Shaping a minibinder against a TerD family protein

A tyrosine on a loop, with several acidic residues and a histidine nearby, is the landmark of this site on a TerD family protein from Cyanobacteriota. The binder is a helical miniprotein of 91 residues.

Target sequence: MSIDLDRGGILNLTREFPGLRYAGIGLGWDLNPDRAEEAFDLDASVFMLGADRQIPNELFFVFYNNLKSPDGAIEHFGDSRTGEGSGDDESIEIDLSRVSPDIEEILFVVTIHDSEVRNQNFGRIQNAFIRIYDISTNIEILRYNLQEQFSQETAIEFGKLYRQSDAWVFQALGCGYSDRLQSFVDRYAS

Starting binder sequence: QSSSAISADGRIDLNNPASQARERYMITLKRLRRLIRRLRAARASGSSSSAGGFTEEDRRRAREAIRYLRASGELTPRARFLVREYERLLQ

A model of the two together, with the target as the first chain:
Amino acid sequence: MSIDLDRGGILNLTREFPGLRYAGIGLGWDLNPDRAEEAFDLDASVFMLGADRQIPNELFFVFYNNLKSPDGAIEHFGDSRTGEGSGDDESIEIDLSRVSPDIEEILFVVTIHDSEVRNQNFGRIQNAFIRIYDISTNIEILRYNLQEQFSQETAIEFGKLYRQSDAWVFQALGCGYSDRLQSFVDRYAS
Amino acid sequence: QSSSAISADGRIDLNNPASQARERYMITLKRLRRLIRRLRAARASGSSSSAGGFTEEDRRRAREAIRYLRASGELTPRARFLVREYERLLQ
């Protein structure tokens, strides 16, 4: 049975799912029912952060133009790999056992392409979620449905995985910002 | 190489033309997939002309997406799959 998390909710994946190695990350959303929103584009990005909350080098920023992390742990598919029934718009796969020991945190960010030029924000988005599923079984193990009301925000830190001793822990974040992807790059690749 | 967003000095600048072109390509794939989803829904309902169906504007946008993907070079396996699926659903 999938575990539903609220904002700020935490789940120790290693303790609750001791056999989990290959974690699938599904992200999805609906636009408000208005055909004018077809130019409304979202991108998912992954920041693999060390203890200093910085990427060790540029290759640990996994996004539309760098689809695989150098440790072989993370692959971003740029699109959904799951079936239509899942509702995923973006698929990311993680081999937890291959994540470099230099990495303490894996942060998932969603941004709106050309948001400023198009005057677009997360106020037009509904039913947004991040979910984790076991790739080997395709069974969803946790989900965070974004229930926060956003209006002017153009980016969301959706959730993160982080190390706690010998365990991987997921935390639902749901933090909204009026930033572009470059602002997150500047923050985490300084 | 794995990323064109990375400058010669290793600094990440997403405003360069290669990075913008890659982003547009990936966005176009996602748009085509969403149009395919809409077309499947319209075929399942048996309507091609009703409100909420697959409209002429939707067809135009799908053709535009496919044209862009083909003009950007040889189709990736994912792009080829989406183009073939769209064409299959129209028949």
């Amino acid at each position: 049975m999938s575990i539903d998390l609220d904002r700020g909710g935490i789940l120790n994946l290693t303790r609750e799912f001791p056999g989990l190695r290959y974690a699938g990350i599904g992200l999805g959303w609906d636009l408000n029912p208005d055909r004018a929103e077809e130019a409304f584009d979202l991108d998912a990005s992954v920041f693999m952060l060390g203890a200093d909350r910085q990427i060790p080098n540029e290759l640990f920023f996994v996004f539309y133009n760098n689809l695989k992390s150098p440790d072989g742990a993370i692959e971003h598919f740029g699109d959904s790999r799951t079936g239509e029934g899942s509702g995923d718009d973006e698929s990311i796969e993680i081999d937890l056992s291959r994540v470099s020991p230099d990495i303490e945190e894996i942060l998932f960010v969603v941004t709106i392409h050309d948001s400023e030029v198009r005057n677009q924000n997360f106020g037009r988005i509904q039913n947004a979620f991040i979910r984790i599923y076991d790739i080997s079984t395709n069974i969803e193990i946790l989900r965070y449905n974004l229930q926060e009301q956003f209006s002017q925000e153009t980016a969301i830190e959706f959730g993160k995985l982080y190390r706690q001793s010998d365990a991987w822990v997921f935390q639902a974040l749901g933090c909204g910002y009026s930033d572009r992807l470059q602002s997150f790059v500047d923050r985490y690749a300084s | 190489q794995s990323s064109s967003a990375i400058s010669a000095d290793g600094r990440i600048d997403l405003n360069n033309p290669a990075s913008q072109a890659r982003e547009r390509y990936m966005i176009t794939l996602k748009r085509l997939r969403r149009l395919i989803r809409r077309l499947r829904a319209a075929r399942a309902s048996g309507s091609s002309s009703s409100a909420g169906g697959f409209t002429e504007e939707d067809r135009r946008r799908a053709r535009e997406a496919i044209r862009y993907l083909r003009a950007s070079g040889e189709l990736t396996p994912r792009a080829r799959f989406l183009v073939r699926e769209y064409e299959r659903l129209l028949q």

All structures and outcomes described here are computed predictions, with no measurement behind them.

The binder's first helix runs past target Tyr64 and the aspartates at 41, 43, 79 and 89, while its N-terminal loop reaches target Phe63, Leu181 and Val185. Each trial mutates the reference, meaning the best binder so far.

The first trial is I12K/R31K/R37E. Binder Ile12 packs against target Glu58, Phe61 and Val185, while Arg31 and Arg37 form salt bridges to target Asp41 and Asp89. The variant scores below the reference, and its placement on the target is uncertain. A charge in a nonpolar patch or an acid facing Asp89 could be responsible.

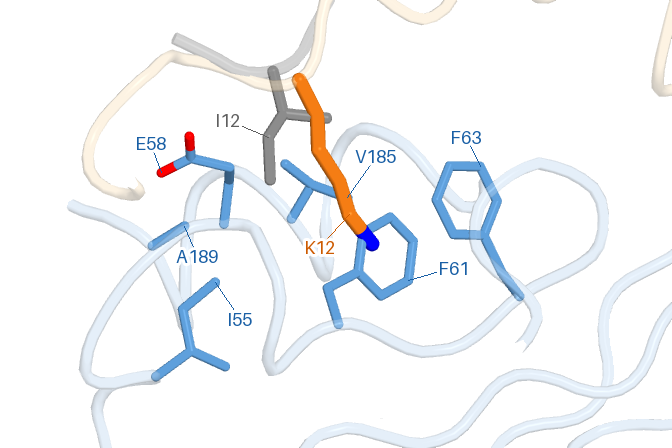
I12K, overlaid on the earlier pose near target Glu58, Phe61 and Val185, with the old side chain gray, the new one orange and target residues blue. Each close-up shows one of several predicted models, with close polar atoms joined by dashes; the discussion ignores those that don't recur across predictions.

R31S/R38V replaces the arginine paired with target Asp41 and another that grazes target Arg35. Predicted binding is reduced. Ser31 hydrogen-bonds to Asp41 and Val38 makes little contact, so the lost salt bridge and packing at 31 are the likelier cause.

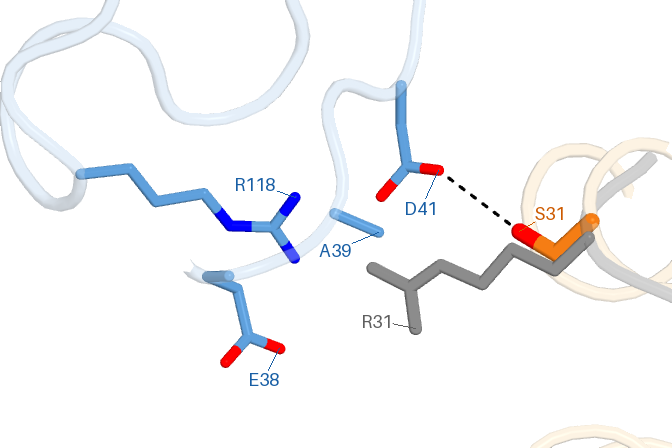
R31S with target Asp41 and Arg118.

In E57L/L82I, binder Glu57 has no lasting target contact and Leu82 only brushes target Asp79. Predicted binding is unchanged, and the reference stays. Both replacements remain just as peripheral.

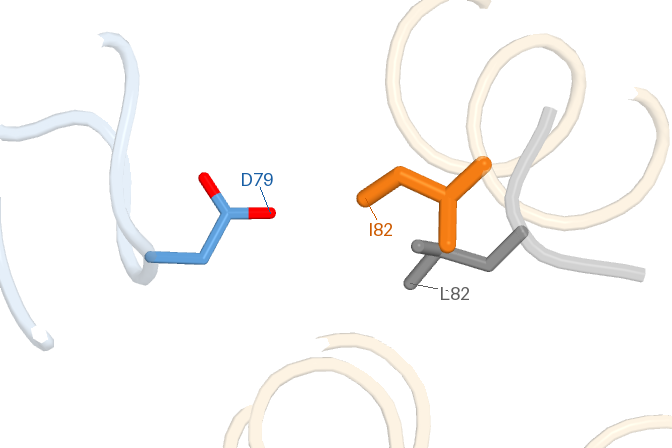
L82I with target Asp79.

I27F/R40H alters an isoleucine lying against target Asp41 and His113, and an arginine paired with target Glu84. The variant scores level with the reference and is set aside. Phe27 also reaches target Asp43, while His40 hydrogen-bonds to Glu84. Position 27 apparently has room for a ring.

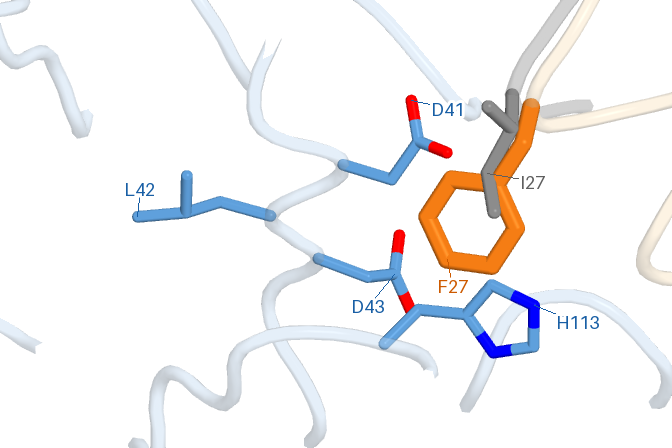
I27F with target Asp41, Asp43 and His113.

Next comes E23H/L29Y/R38F. Binder Glu23 hydrogen-bonds to target Tyr64 and His113 but lies near the like-charged Asp43; Leu29 and Arg38 make little or no contact. The result is a predicted gain, and this becomes the reference. His23 hydrogen-bonds to target Asp43 and Tyr64, Tyr29 hydrogen-bonds to Asp79, and Phe38 rests against Arg35. Turning repulsion into a hydrogen bond is a plausible explanation, although the mutations cannot be credited separately.

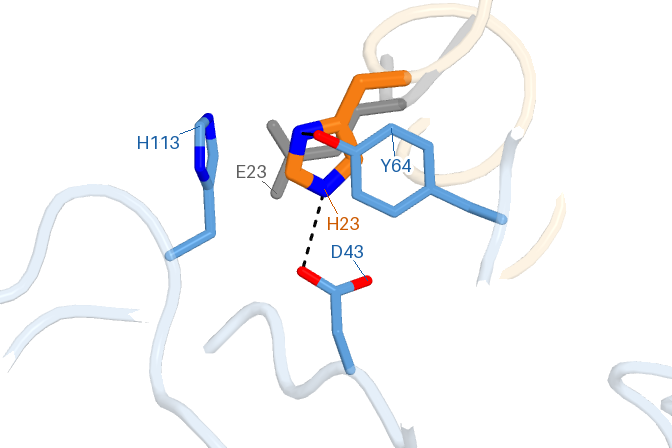
E23H with target Asp43, Tyr64 and His113.

R33F removes a salt bridge to target Asp79 and a hydrogen bond to the backbone of Asp89. It outperforms the reference in silico and is carried forward. Phe33 lies against target Asp79 and Ser80. Exposed salt bridges often contribute little because water competes for both partners, so a ring covering this loop may be worth more.

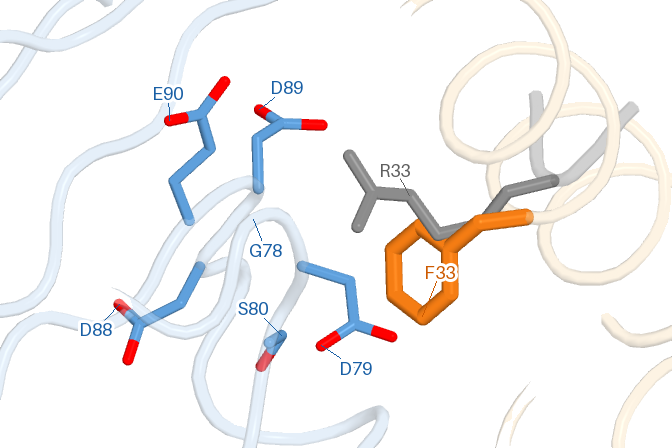
R33F with target Asp79, Ser80 and Asp89.

In S2R/Y29W/R61E, binder Tyr29 is hydrogen-bonded to target Asp79, while Ser2 and Arg61 skim target Asn66 and Glu37. The combination gives a predicted loss. Trp29 keeps the packing without the hydrogen bond, Arg2 and Glu61 make no stable contact, and binder Arg78 loses its salt bridge to Asp79. A weaker hold on that aspartate may contribute.

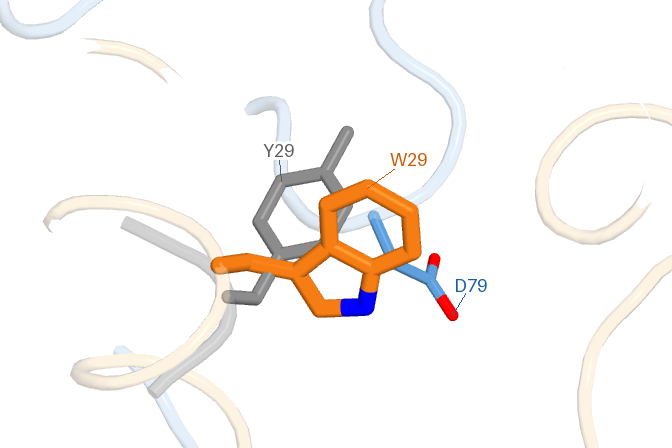
Y29W with target Asp79.

M26K/R78D changes a methionine packed against target Tyr64 and Leu67, and the arginine paired with Asp79. This variant underperforms in silico. Lys26 still meets Tyr64, but Asp78 disengages from the target. Either the broken ion pair or a charge in the methionine's largely nonpolar surroundings could explain the result.

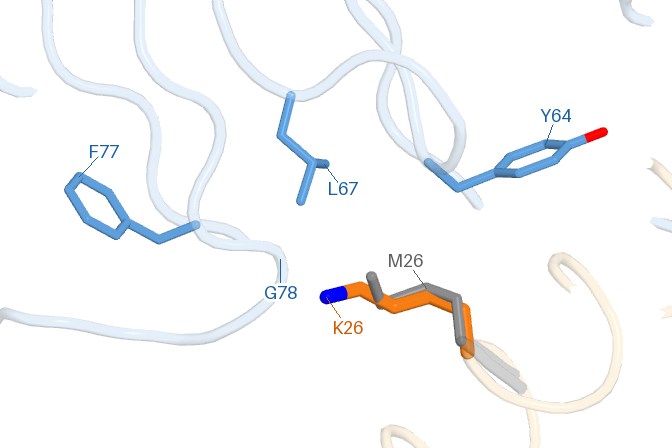
M26K with target Tyr64, Leu67 and Gly78.

S4Q lengthens a serine that hydrogen-bonds to target Asn65. Predicted binding is about the same, so the reference stands. Gln4 finds no regular partner, suggesting that the bond is dispensable.

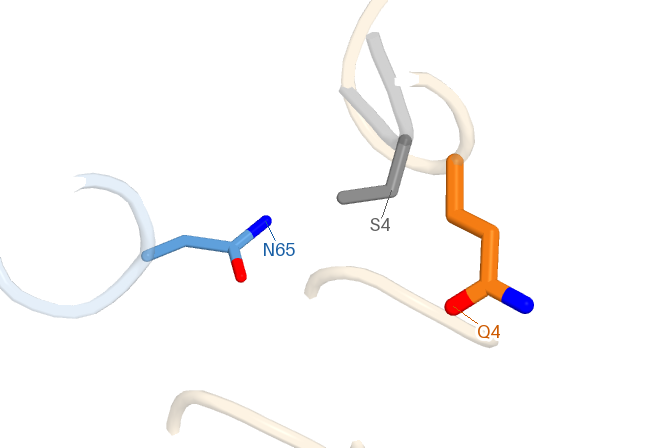
S4Q with target Asn65.

I12Q/S19M/I27E alters Ile12, against target Glu58 and Val185; Ser19, at the edge of target Tyr64 and Asn65; and Ile27, against target Asp41 and His113. The predicted loss is large, and no reliable binding arrangement emerges. Gln12 would bring polarity to a nonpolar patch and Glu27 an acid beside Asp41, but the individual effects are unresolved.

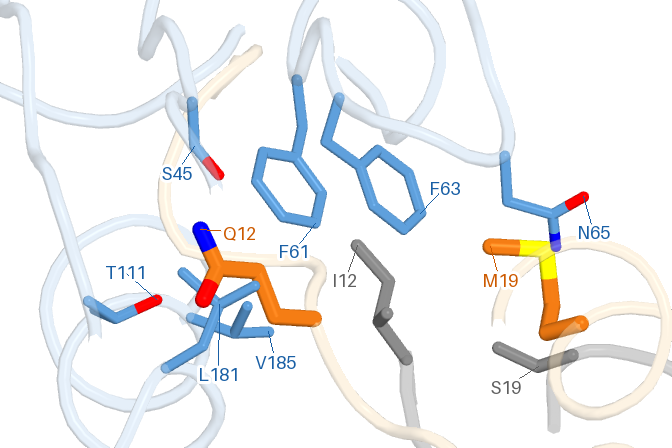
I12Q and S19M, overlaid on the earlier pose near target Phe61, Phe63, Asn65 and Val185.

S19V/R22Q changes the same lightly engaged serine and an arginine that hydrogen-bonds to target Asn65. Predicted binding is improved, and both mutations enter the reference. Val19 and Gln22 both pack against Asn65, and Gln22 hydrogen-bonds to the backbone of target Tyr64. Together they probably fit this uncharged stretch of loop more closely.

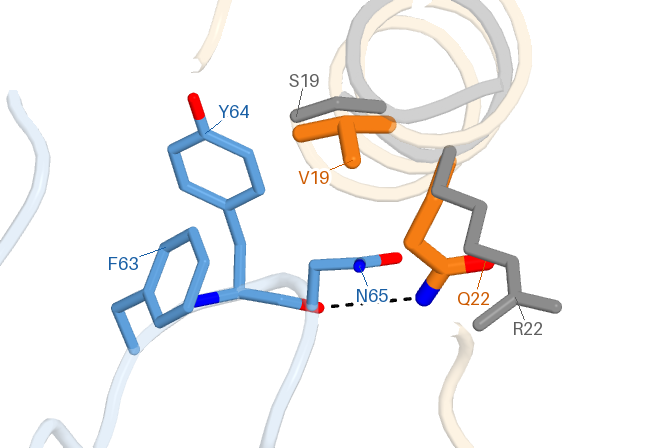
S19V and R22Q with target Phe63, Tyr64 and Asn65.

I12R acts alone on the isoleucine touching target Glu58 and Val185. It scores below the reference. Arg12 keeps the backbone hydrogen bond to target Gln182, but exchanges Val185 for Ala189 and forms no salt bridge with Glu58. The position seems to need hydrophobic packing, consistent with the earlier lysine and glutamine variants.

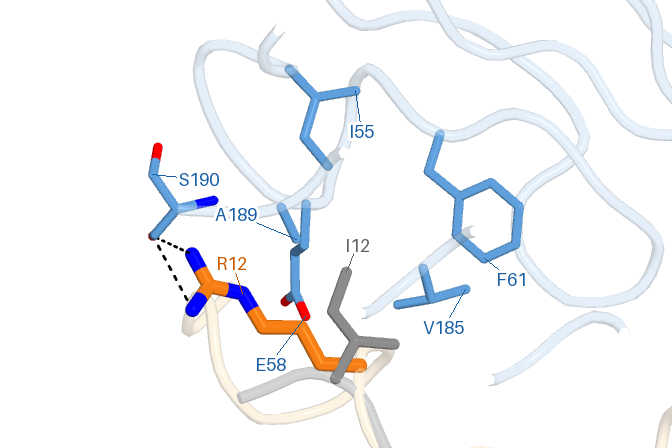
I12R with target Glu58, Val185 and Ala189.

D13T replaces an aspartate in glancing contact with target Gln182. There is no appreciable predicted change, and it is not kept. Thr13 is equally marginal to the interface.

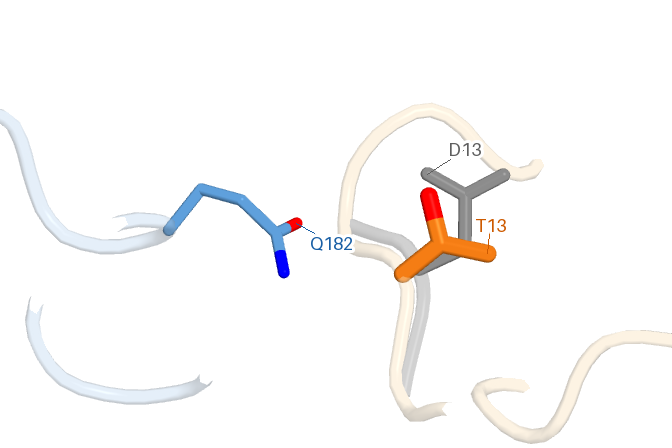
D13T with target Gln182.

In Q22L/R34I/R61K, binder Gln22 and Arg61 hydrogen-bond to the backbones of target Tyr64 and Ala36, while Arg34 grazes target Leu31 and Asp89. The variant scores far below the reference. Leu22 still packs against target Asn65 but cannot form a side-chain hydrogen bond, and Ile34 and Lys61 lose contact. Arg61's bond also disappears with the harmless D13T, which casts more suspicion on positions 22 and 34.

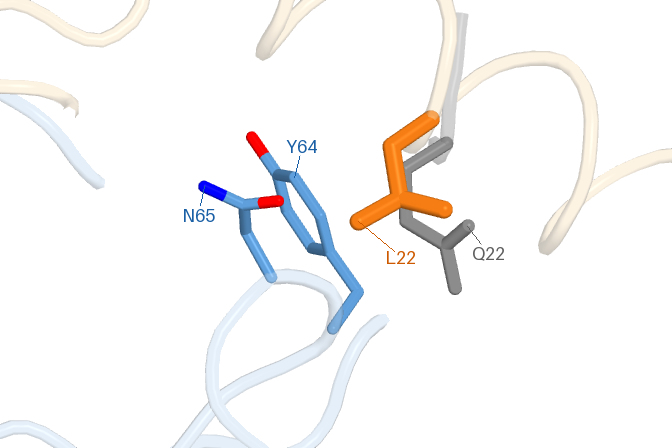
Q22L with target Tyr64 and Asn65.

L14T/R37D changes a leucine nestled against target Phe63, Leu181 and Gln182, and an arginine bound to target Asp89 and the backbone of Asp88. Predicted binding is greatly reduced. Thr14 adds a hydrogen bond to Gln182 but loses the packing, while Asp37 merely brushes target Gly83. Both the vacated hydrophobic patch and the charge reversal beside an acidic loop are plausible causes.

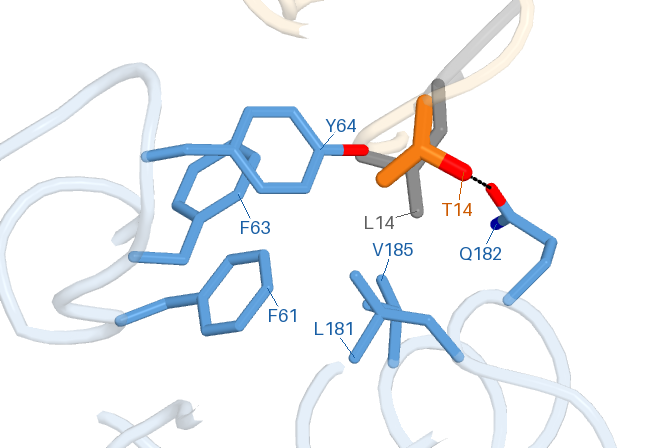
L14T with target Phe63, Leu181 and Gln182.

I27R/Y29L replaces the isoleucine against target Asp41 and His113, and the tyrosine bonded to target Asp79. The variant scores on a par with the reference and is not adopted. Arg27 keeps the packing and pairs with Asp41, though near the like-charged target Arg118; Leu29 loses contact. The effects may cancel, or both may be small, so Tyr29 is not evidently essential.

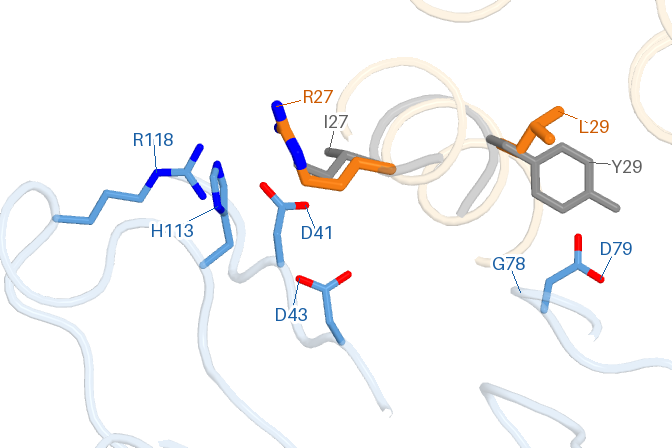
I27R and Y29L with target Asp41, Asp79, His113 and Arg118.

The best design overall carries S19V/R22Q/E23H/L29Y/R33F/R38F. It scores far above the starting binder, with a confidently modelled interface.

Final binder sequence: QSSSAISADGRIDLNNPAVQAQHRYMITYKRLFRLIRFLRAARASGSSSSAGGFTEEDRRRAREAIRYLRASGELTPRARFLVREYERLLQ

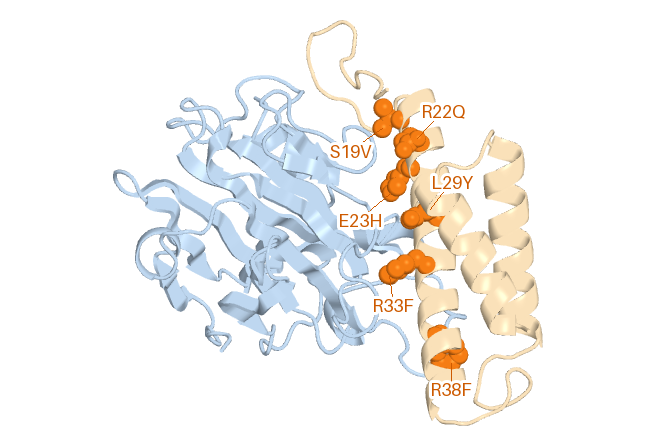
The final complex, with the target pale blue, the binder pale orange and side chains that differ from the start as orange spheres.

For this target, the predictions favor hydrophobic side chains at binder positions 12 and 14, facing target Val185, Phe63 and Leu181. Around target Tyr64 and Asn65, they favor a small nonpolar residue at 19, a neutral hydrogen-bonding residue at 22 and methionine at 26. Histidine at 23 suits target Asp43, and phenylalanine at 33 suits the loop bearing Asp79. Tyrosine at 29 and phenylalanine at 38 are less certain contributors, while position 27 appears to accept varied bulky side chains.

The predictions also favor retaining binder Arg31, Arg37 and Arg78 opposite target Asp41, Asp89 and Asp79. Binder Lys30 pairs with target Asp43 and Glu90, but was never varied. The changes to avoid are polar residues at 12 and 14, acids facing the target's aspartates, and removal of the hydrogen bond at 22. Only positions 12 and 33 show an effect in single mutations; the other preferences are inferred from combinations.